# Fitting an antibody to a HicA family toxin

The antibody Fv in this study covered a patch of loops, strands and the end of a helix on a gammaproteobacterial HicA family toxin, part of a type II toxin-antitoxin system. All structures and binding changes were computed, not observed.

Target: MSANVKDVLQQLQGAGGSLRCDELRRLLETLGFEVRDGKKAGHKVVTHAGLPSFYSTSYTCGHGKNPEIKPAYVRNIRKMLEEREPELSQWLKGETS

Starting design: VH: QVQLQESGPGLVKPSETLSLTCTVSGFSVTSHNLHWVRQAPGKGLEWLGVIFNDGLYLYNTPFTSRLTISVDTSKNQFSLKLSSVTAADTAVYYCARYGSGTFTHWGQGTLVTVSS VL: EIVLTQSPDFQSVTPKEKVTITCRASQSVYKHLHWYQQKPDQSPKLLIKHASKLESGIPSRFSGSGSGTDFTLTINSLEAEDAATYYCQQTVKFPVTFGQGTKLEIK

A model of the two together, with the target as the first chain:
Amino acid sequence: MSANVKDVLQQLQGAGGSLRCDELRRLLETLGFEVRDGKKAGHKVVTHAGLPSFYSTSYTCGHGKNPEIKPAYVRNIRKMLEEREPELSQWLKGETS
Amino acid sequence: QVQLQESGPGLVKPSETLSLTCTVSGFSVTSHNLHWVRQAPGKGLEWLGVIFNDGLYLYNTPFTSRLTISVDTSKNQFSLKLSSVTAADTAVYYCARYGSGTFTHWGQGTLVTVSS
Amino acid sequence: EIVLTQSPDFQSVTPKEKVTITCRASQSVYKHLHWYQQKPDQSPKLLIKHASKLESGIPSRFSGSGSGTDFTLTINSLEAEDAATYYCQQTVKFPVTFGQGTKLEIK
Repeated sequence: MSANVKDVLQQLQGAGGSLRCDELRRLLETLGFEVRDGKKAGHKVVTHAGLPSFYSTSYTCGHGKNPEIKPAYVRNIRKMLEEREPELSQWLKGETS
Repeated sequence: QVQLQESGPGLVKPSETLSLTCTVSGFSVTSHNLHWVRQAPGKGLEWLGVIFNDGLYLYNTPFTSRLTISVDTSKNQFSLKLSSVTAADTAVYYCARYGSGTFTHWGQGTLVTVSS
Repeated sequence: EIVLTQSPDFQSVTPKEKVTITCRASQSVYKHLHWYQQKPDQSPKLLIKHASKLESGIPSRFSGSGSGTDFTLTINSLEAEDAATYYCQQTVKFPVTFGQGTKLEIK
């Protein structure tokens, strides 16, 4: 599995409107993010142990087994990854941030 | 110039709440992720939790129900409260600042003894 | 949780000899493995960050190597003041974890 931010962005782009919650979690985890349940049902909180000024971001899963994620949340995650790409790429190579 | 200093009572009775404050200077509590770490006598280092610079916090799993980390921006301090303590919570408590990928600055540490 | 296992737990060493301490991670931490020195009644002191980068003010006899799961701290010519406990630390995944420590004593 590639730990390349560009590869994850490409997969998110290619998913269109049908990305599932487990798929997004798996993709984020390959980049070193951790995904935890928030206080409200279906809410997910995303953190990163290695980024120096990472604020949390969040998304909501729907109901059922492995539900789909609303496209707006996918766009927000893509935007965050694009903004942090240089920092994440350095971190994934084991370089200082 | 960057300094962190722990303060608080050195003796706490079982079942009560351990309360410590870390006073920082040379930087703002809102500019870095800030951590608490402890070390029982003769033992290794145990990470307790973090408060991020946006106010989000994470606690190590064994402490989720007992630990509170908070910040007071007006005093440039962040604090630790650990409720329902036992002798197992006797340790030196450190505050630490995250920077450059790890904990680059530590407080001096303060021993808290839990005893009747 | 990522477990860090140090070896040895304890070593008695002669001054001027080379000392090697290892740290093995239960899963890859890339190069986000750091080394600390702790003397009695003192807070931990950062020696090496990101596996191999010497922290400012640390003597050049200290060095680190490794990536992924296997890491080494080396003291190339031990000084008496190097008697201490050494810890590795990972900052890849919460909870942040430390190795169990390696205590060095002078013969």

Numbering runs sequentially along each chain, without an antibody scheme.

## Around the target helix

The first candidate combined heavy-chain Asn53Pro with light-chain Tyr30Leu. The asparagine had grazed target Ser53 and Tyr55, and the tyrosine had rested on target Trp91. The variant was a better predicted binder than the start, and both mutations were kept. Proline packed against target Tyr55, while leucine reached target Trp91 and Leu92. Either nonpolar contact may have outweighed the packing lost at heavy-chain Phe52 and Leu56.

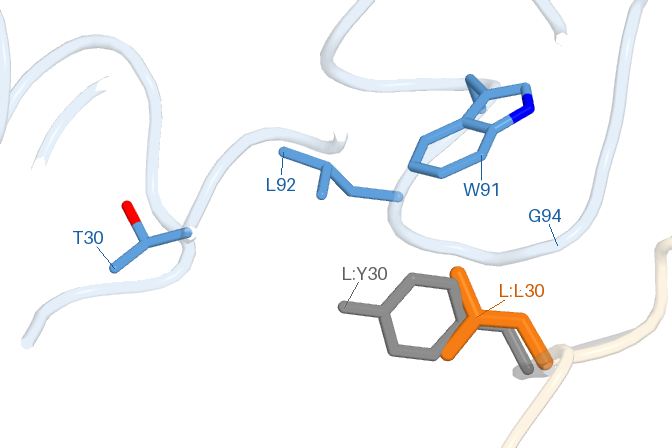
Light-chain Tyr30Leu (old side chain gray, new orange) with target Trp91 and Leu92 (blue). Here and below, any dashes link polar atoms that lie close in one sampled model; the text follows the consensus of the predictions, so the two can differ.

Next, heavy-chain Ser100Asn accompanied light-chain Val92Leu. The serine had brushed target Thr96, and the valine had leaned on target Trp91. Predicted binding fell sharply, and no reliable complex emerged. The longer leucine may have crowded the tryptophan, although neither mutation was tested alone.

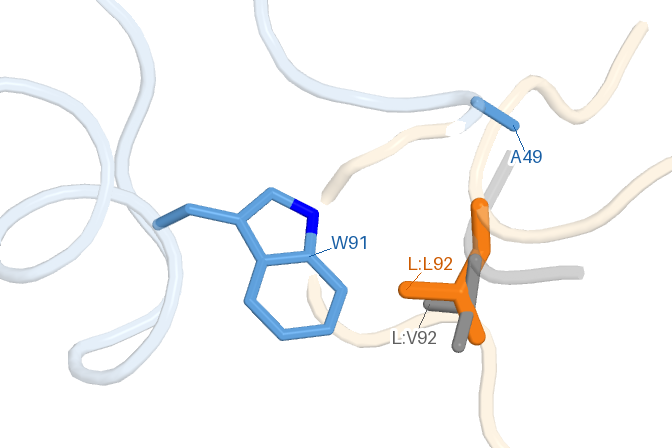
Light-chain Val92Leu with target Ala49 and Trp91.

Light-chain His32Leu and Thr91Met followed. The histidine had made hydrogen bonds to target Trp91, including its backbone, and packed against it and Gly94. The threonine had skimmed target Ala49 and Gly50. With these mutations, the modelled complex was far weaker and its geometry uncertain. Leucine cannot supply histidine's hydrogen bonds, a plausible cause.

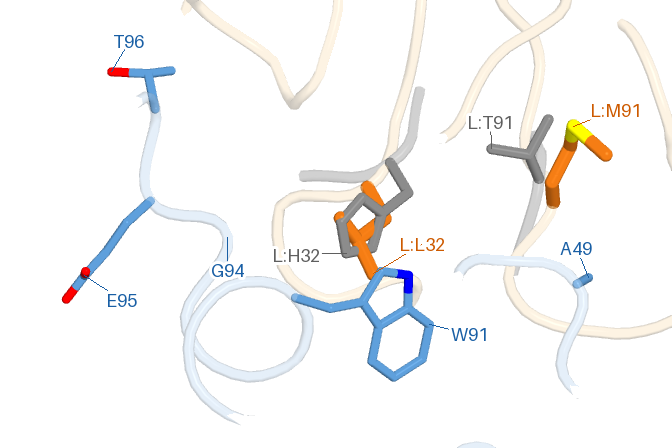
Light-chain His32Leu and Thr91Met with target Ala49 and Trp91.

## The heavy-chain loops near target Pro52 and Tyr55

Heavy-chain Pro53Gln and Gly101Phe replaced the proline on target Tyr55 and a glycine with no steady contact. The pair was predicted to enhance affinity and was carried forward. Glutamine still met target Tyr55, while phenylalanine packed against target Pro52, Glu87, Gln90, Trp91 and Thr96. A ring bridging loop and helix could explain the gain, though glutamine and contact shifts elsewhere may have contributed.

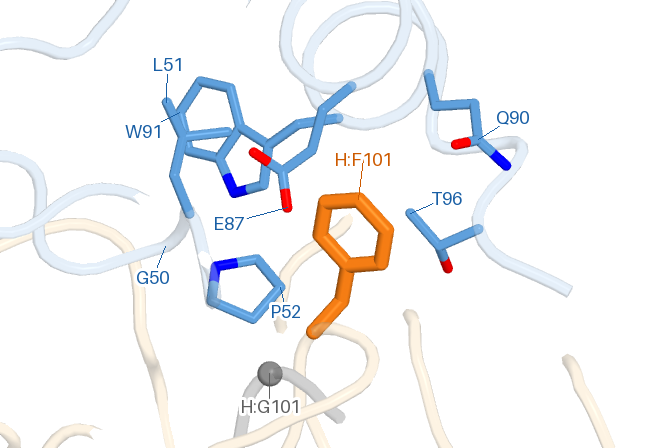
Heavy-chain Gly101Phe with target Pro52, Glu87, Gln90 and Trp91.

Heavy-chain Gln53Pro and Ser100Arg were built into that design, where the glutamine lay against target Tyr55 and the serine grazed target Pro52. This candidate was the stronger predicted binder and became the best design so far. Proline retained the tyrosine contact, arginine scarcely reached target Pro52, and heavy-chain Asp54 gained a hydrogen bond to the target Ser56 backbone. Proline may have steadied its loop; the contacts revealed no role for arginine.

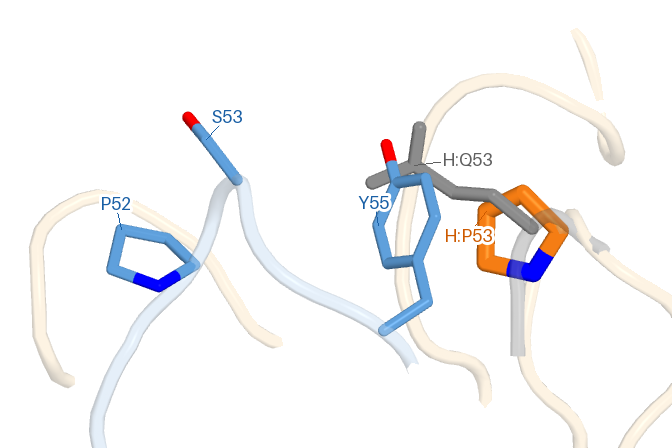
Heavy-chain Gln53Pro with target Ser53 and Tyr55.

Heavy-chain Arg100Ser and Thr102Leu exchanged that arginine, at the edge of target Pro52, and a threonine without stable target contact. The variant was a far worse predicted binder than the best design so far. Neither position gained contacts, but heavy-chain Asp54 and Tyr98 lost hydrogen bonds to the target backbone at Ser56 and Gly50, while other bonds formed. The effect was probably indirect, through loop shape.

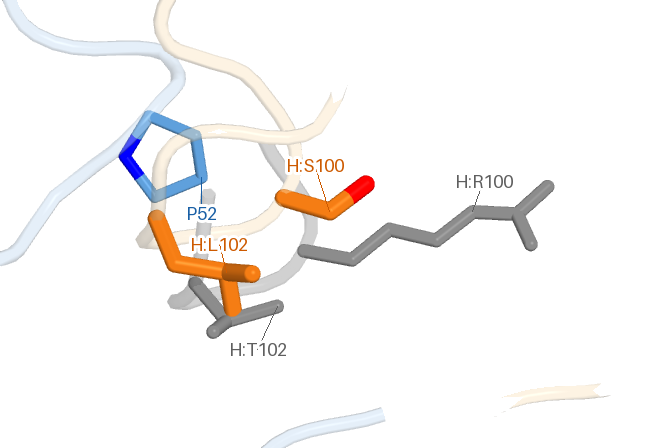
Heavy-chain Arg100Ser and Thr102Leu with target Pro52.

Heavy-chain Pro53Trp came with light-chain Phe94Asn. The proline had touched target Tyr55; the phenylalanine had covered target Ala49 and bonded through its backbone to target Glu34. Computed binding dropped steeply, leaving no dependable pose. Tryptophan may have been too bulky, or asparagine too small and polar to cover the alanine.

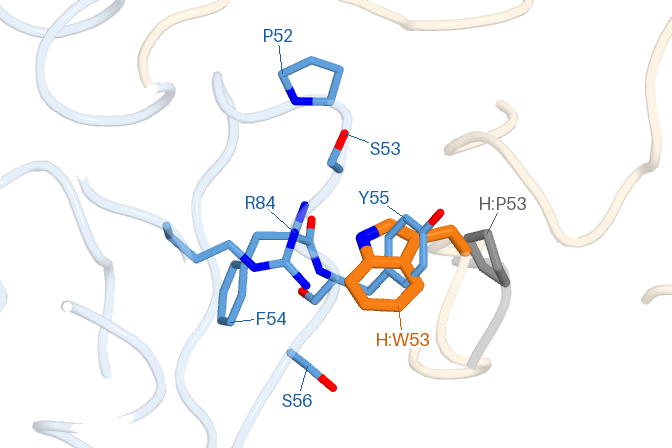
Heavy-chain Pro53Trp, overlaid on the earlier pose, with target Ser53 and Tyr55.

Heavy-chain Phe52Pro and Phe103Leu removed one ring lying on target Tyr55 and another with no steady target contact. The predicted complex was much weaker. The new proline met target Phe54 instead, and despite some added contacts, other residues lost packing against target Tyr55, Arg36 and Trp91. Such scattered losses suggested that the binder had shifted.

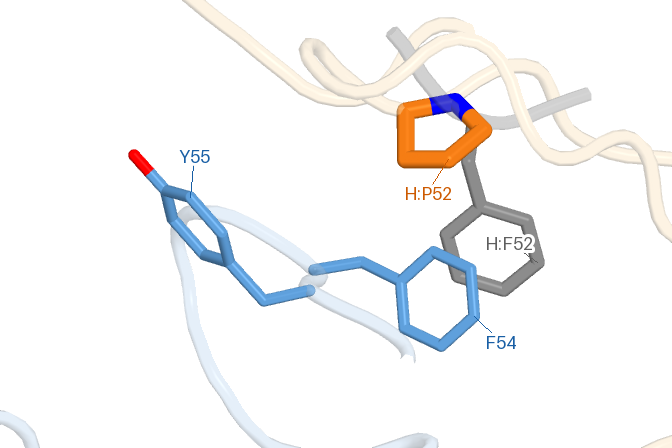
Heavy-chain Phe52Pro with target Phe54 and Tyr55.

Heavy-chain Pro53Met was paired with light-chain Lys53Ser. The proline had sat on target Tyr55, and the lysine had skimmed the target's tail from Gly94 to Ser97. The change was predicted to reduce affinity. Methionine packed against target Ser53 and Tyr55, but hydrogen bonds disappeared from heavy-chain Asp54 to the target Ser56 backbone and from light-chain His50 to target Thr96. Extra packing apparently did not repay these losses.

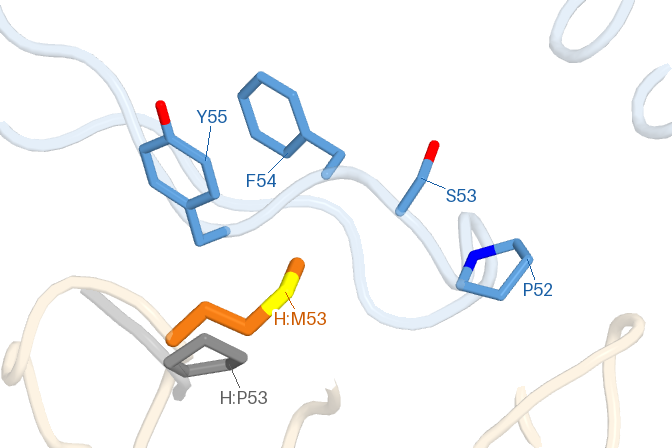
Heavy-chain Pro53Met with target Ser53 and Tyr55.

## The light chain at target Trp91

Light-chain Leu30Val and His32Ile altered two residues packed against target Trp91, the histidine also forming hydrogen bonds to it. Built from the best design so far, this was much the weaker predicted binder and could not be placed reliably. Isoleucine's lack of hydrogen-bonding groups, perhaps with valine's shorter reach, offered an explanation.

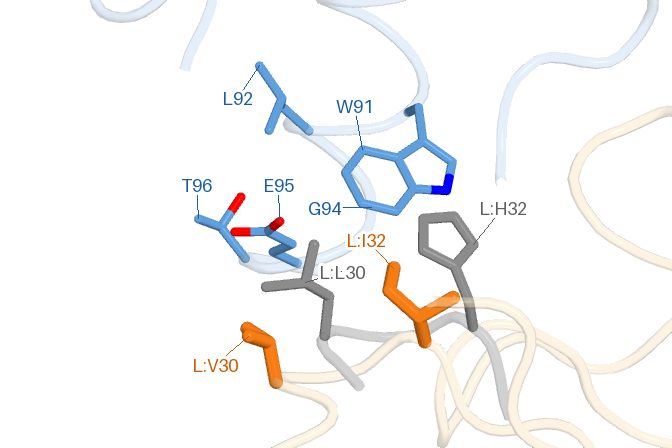
Light-chain Leu30Val and His32Ile with target Trp91 and Leu92.

Heavy-chain Phe52Trp and light-chain His32Leu changed the ring on target Tyr55 and the histidine bonded to target Trp91. The variant was a far poorer predicted binder, with no trustworthy pose. Losing histidine was again a likely cause, although the larger ring could also have interfered.

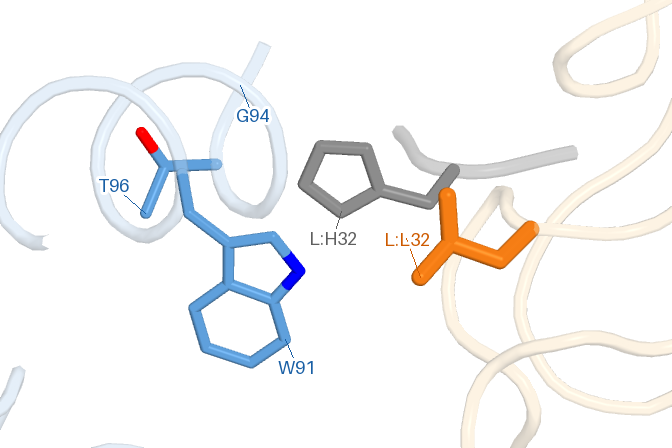
Light-chain His32Leu with target Trp91 and Gly94.

Light-chain His32Phe and Lys93Asn replaced the same partner of target Trp91 and a lysine resting on target Glu34. Expected binding went sharply downward, and the arrangement of the complex was unresolved. An aromatic ring seemed insufficient without histidine's nitrogens, but removing a positive charge beside glutamate may also have mattered.

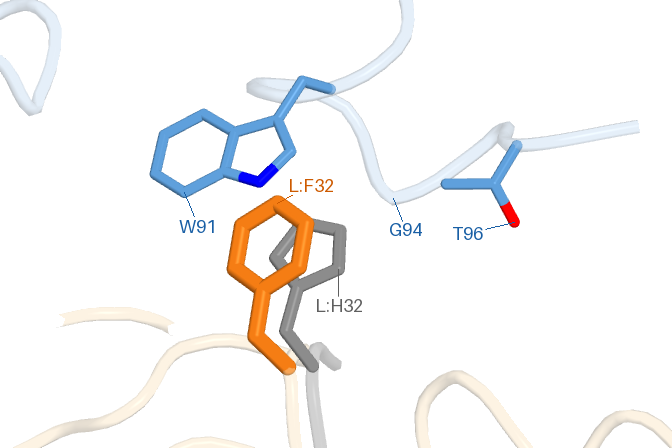
Light-chain His32Phe, overlaid on the earlier pose, with target Trp91.

## Along heavy-chain CDR-H2 and CDR-H3

Heavy-chain Phe52Leu and Pro53Val changed two residues lying against target Tyr55. The modelled complex was about as tight as before, and the pair was not adopted. Leucine only brushed target Thr47, whereas valine packed against target Ser53 and Tyr55, perhaps offsetting contacts lost elsewhere.

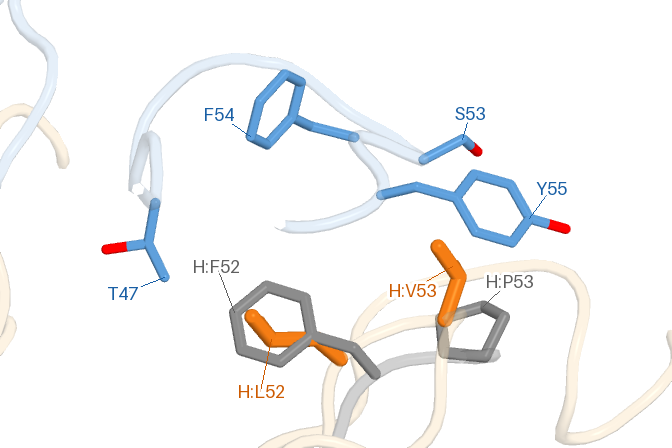
Heavy-chain Phe52Leu and Pro53Val with target Thr47, Ser53 and Tyr55.

Heavy-chain Pro53Gln and Leu56Ser replaced the proline on target Tyr55 and a leucine covering target Val45 and Ser56. Together they lowered predicted affinity. Glutamine moved to target Ser53, the new serine hardly reached target Ser56, and heavy-chain Asp54 lost its hydrogen bonds there. Glutamine had appeared in an earlier improvement, so suspicion fell partly on the missing leucine.

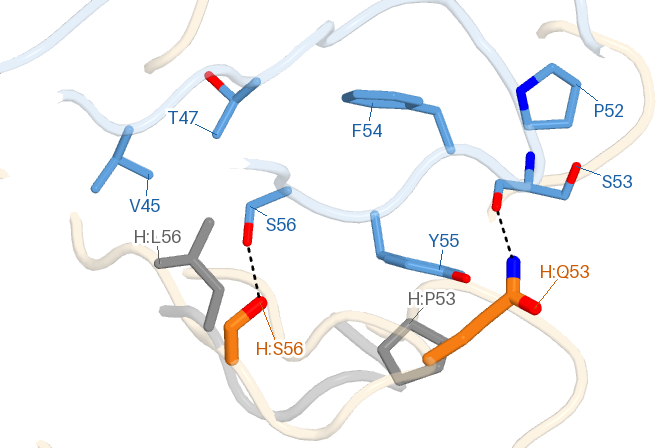
Heavy-chain Pro53Gln and Leu56Ser with target Val45, Ser53, Tyr55 and Ser56.

Heavy-chain Thr102Leu and Thr104Asp changed two threonines without steady target contacts. This candidate was the stronger predicted binder, and both mutations were kept. Neither new residue engaged the target, and heavy-chain Leu58 lost its packing on target Thr47, so the contacts did not explain the gain. The same leucine had fared badly alongside heavy-chain Arg100Ser, suggesting that the accompanying mutation mattered.

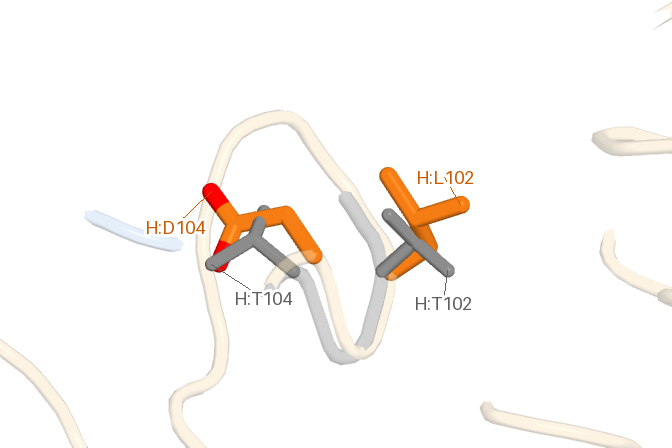
Heavy-chain Thr102Leu and Thr104Asp, with no target residue near enough to draw.

## The whole interface

The best design overall carried heavy-chain Asn53Pro, Ser100Arg, Gly101Phe, Thr102Leu and Thr104Asp, with light-chain Tyr30Leu. It was predicted to bind far better than the start, through a confidently modelled interface.

Final design: VH: QVQLQESGPGLVKPSETLSLTCTVSGFSVTSHNLHWVRQAPGKGLEWLGVIFPDGLYLYNTPFTSRLTISVDTSKNQFSLKLSSVTAADTAVYYCARYGRFLFDHWGQGTLVTVSS VL: EIVLTQSPDFQSVTPKEKVTITCRASQSVLKHLHWYQQKPDQSPKLLIKHASKLESGIPSRFSGSGSGTDFTLTINSLEAEDAATYYCQQTVKFPVTFGQGTKLEIK

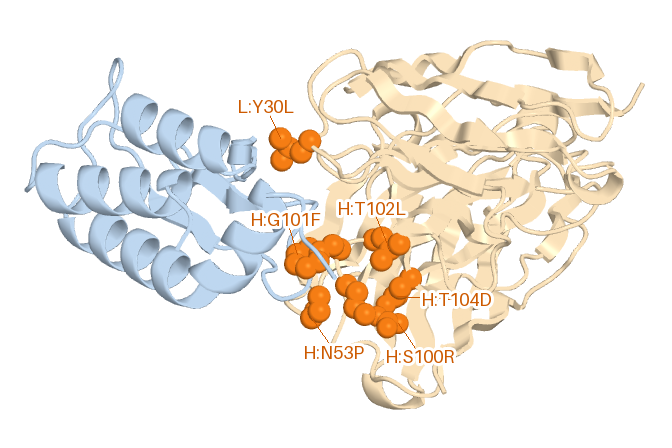
The final complex, with target pale blue, binder pale orange and mutated side chains as orange spheres.

The predictions favored surrounding target Trp91 with nonpolar side chains (light-chain Leu30 and Val92, heavy-chain Phe101) while light-chain His32 supplied hydrogen bonds. At target Tyr55, they favored heavy-chain Phe52 and a compact Pro53, although leucine and valine together were tolerated. Nearby, they favored polar heavy-chain Asp54 bonding to target Ser56 and hydrophobic heavy-chain Leu56 covering target Val45. Heavy-chain Tyr98 held target Gly50, and light-chain Lys93 and Phe94 held target Glu34 and Ala49.

Although mutations always came in pairs, the predictions argued most consistently against nonpolar replacements for light-chain His32. More tentatively, they discouraged bulky residues at heavy-chain 53, proline at heavy-chain 52, and trading hydrophobic contacts for small polar side chains.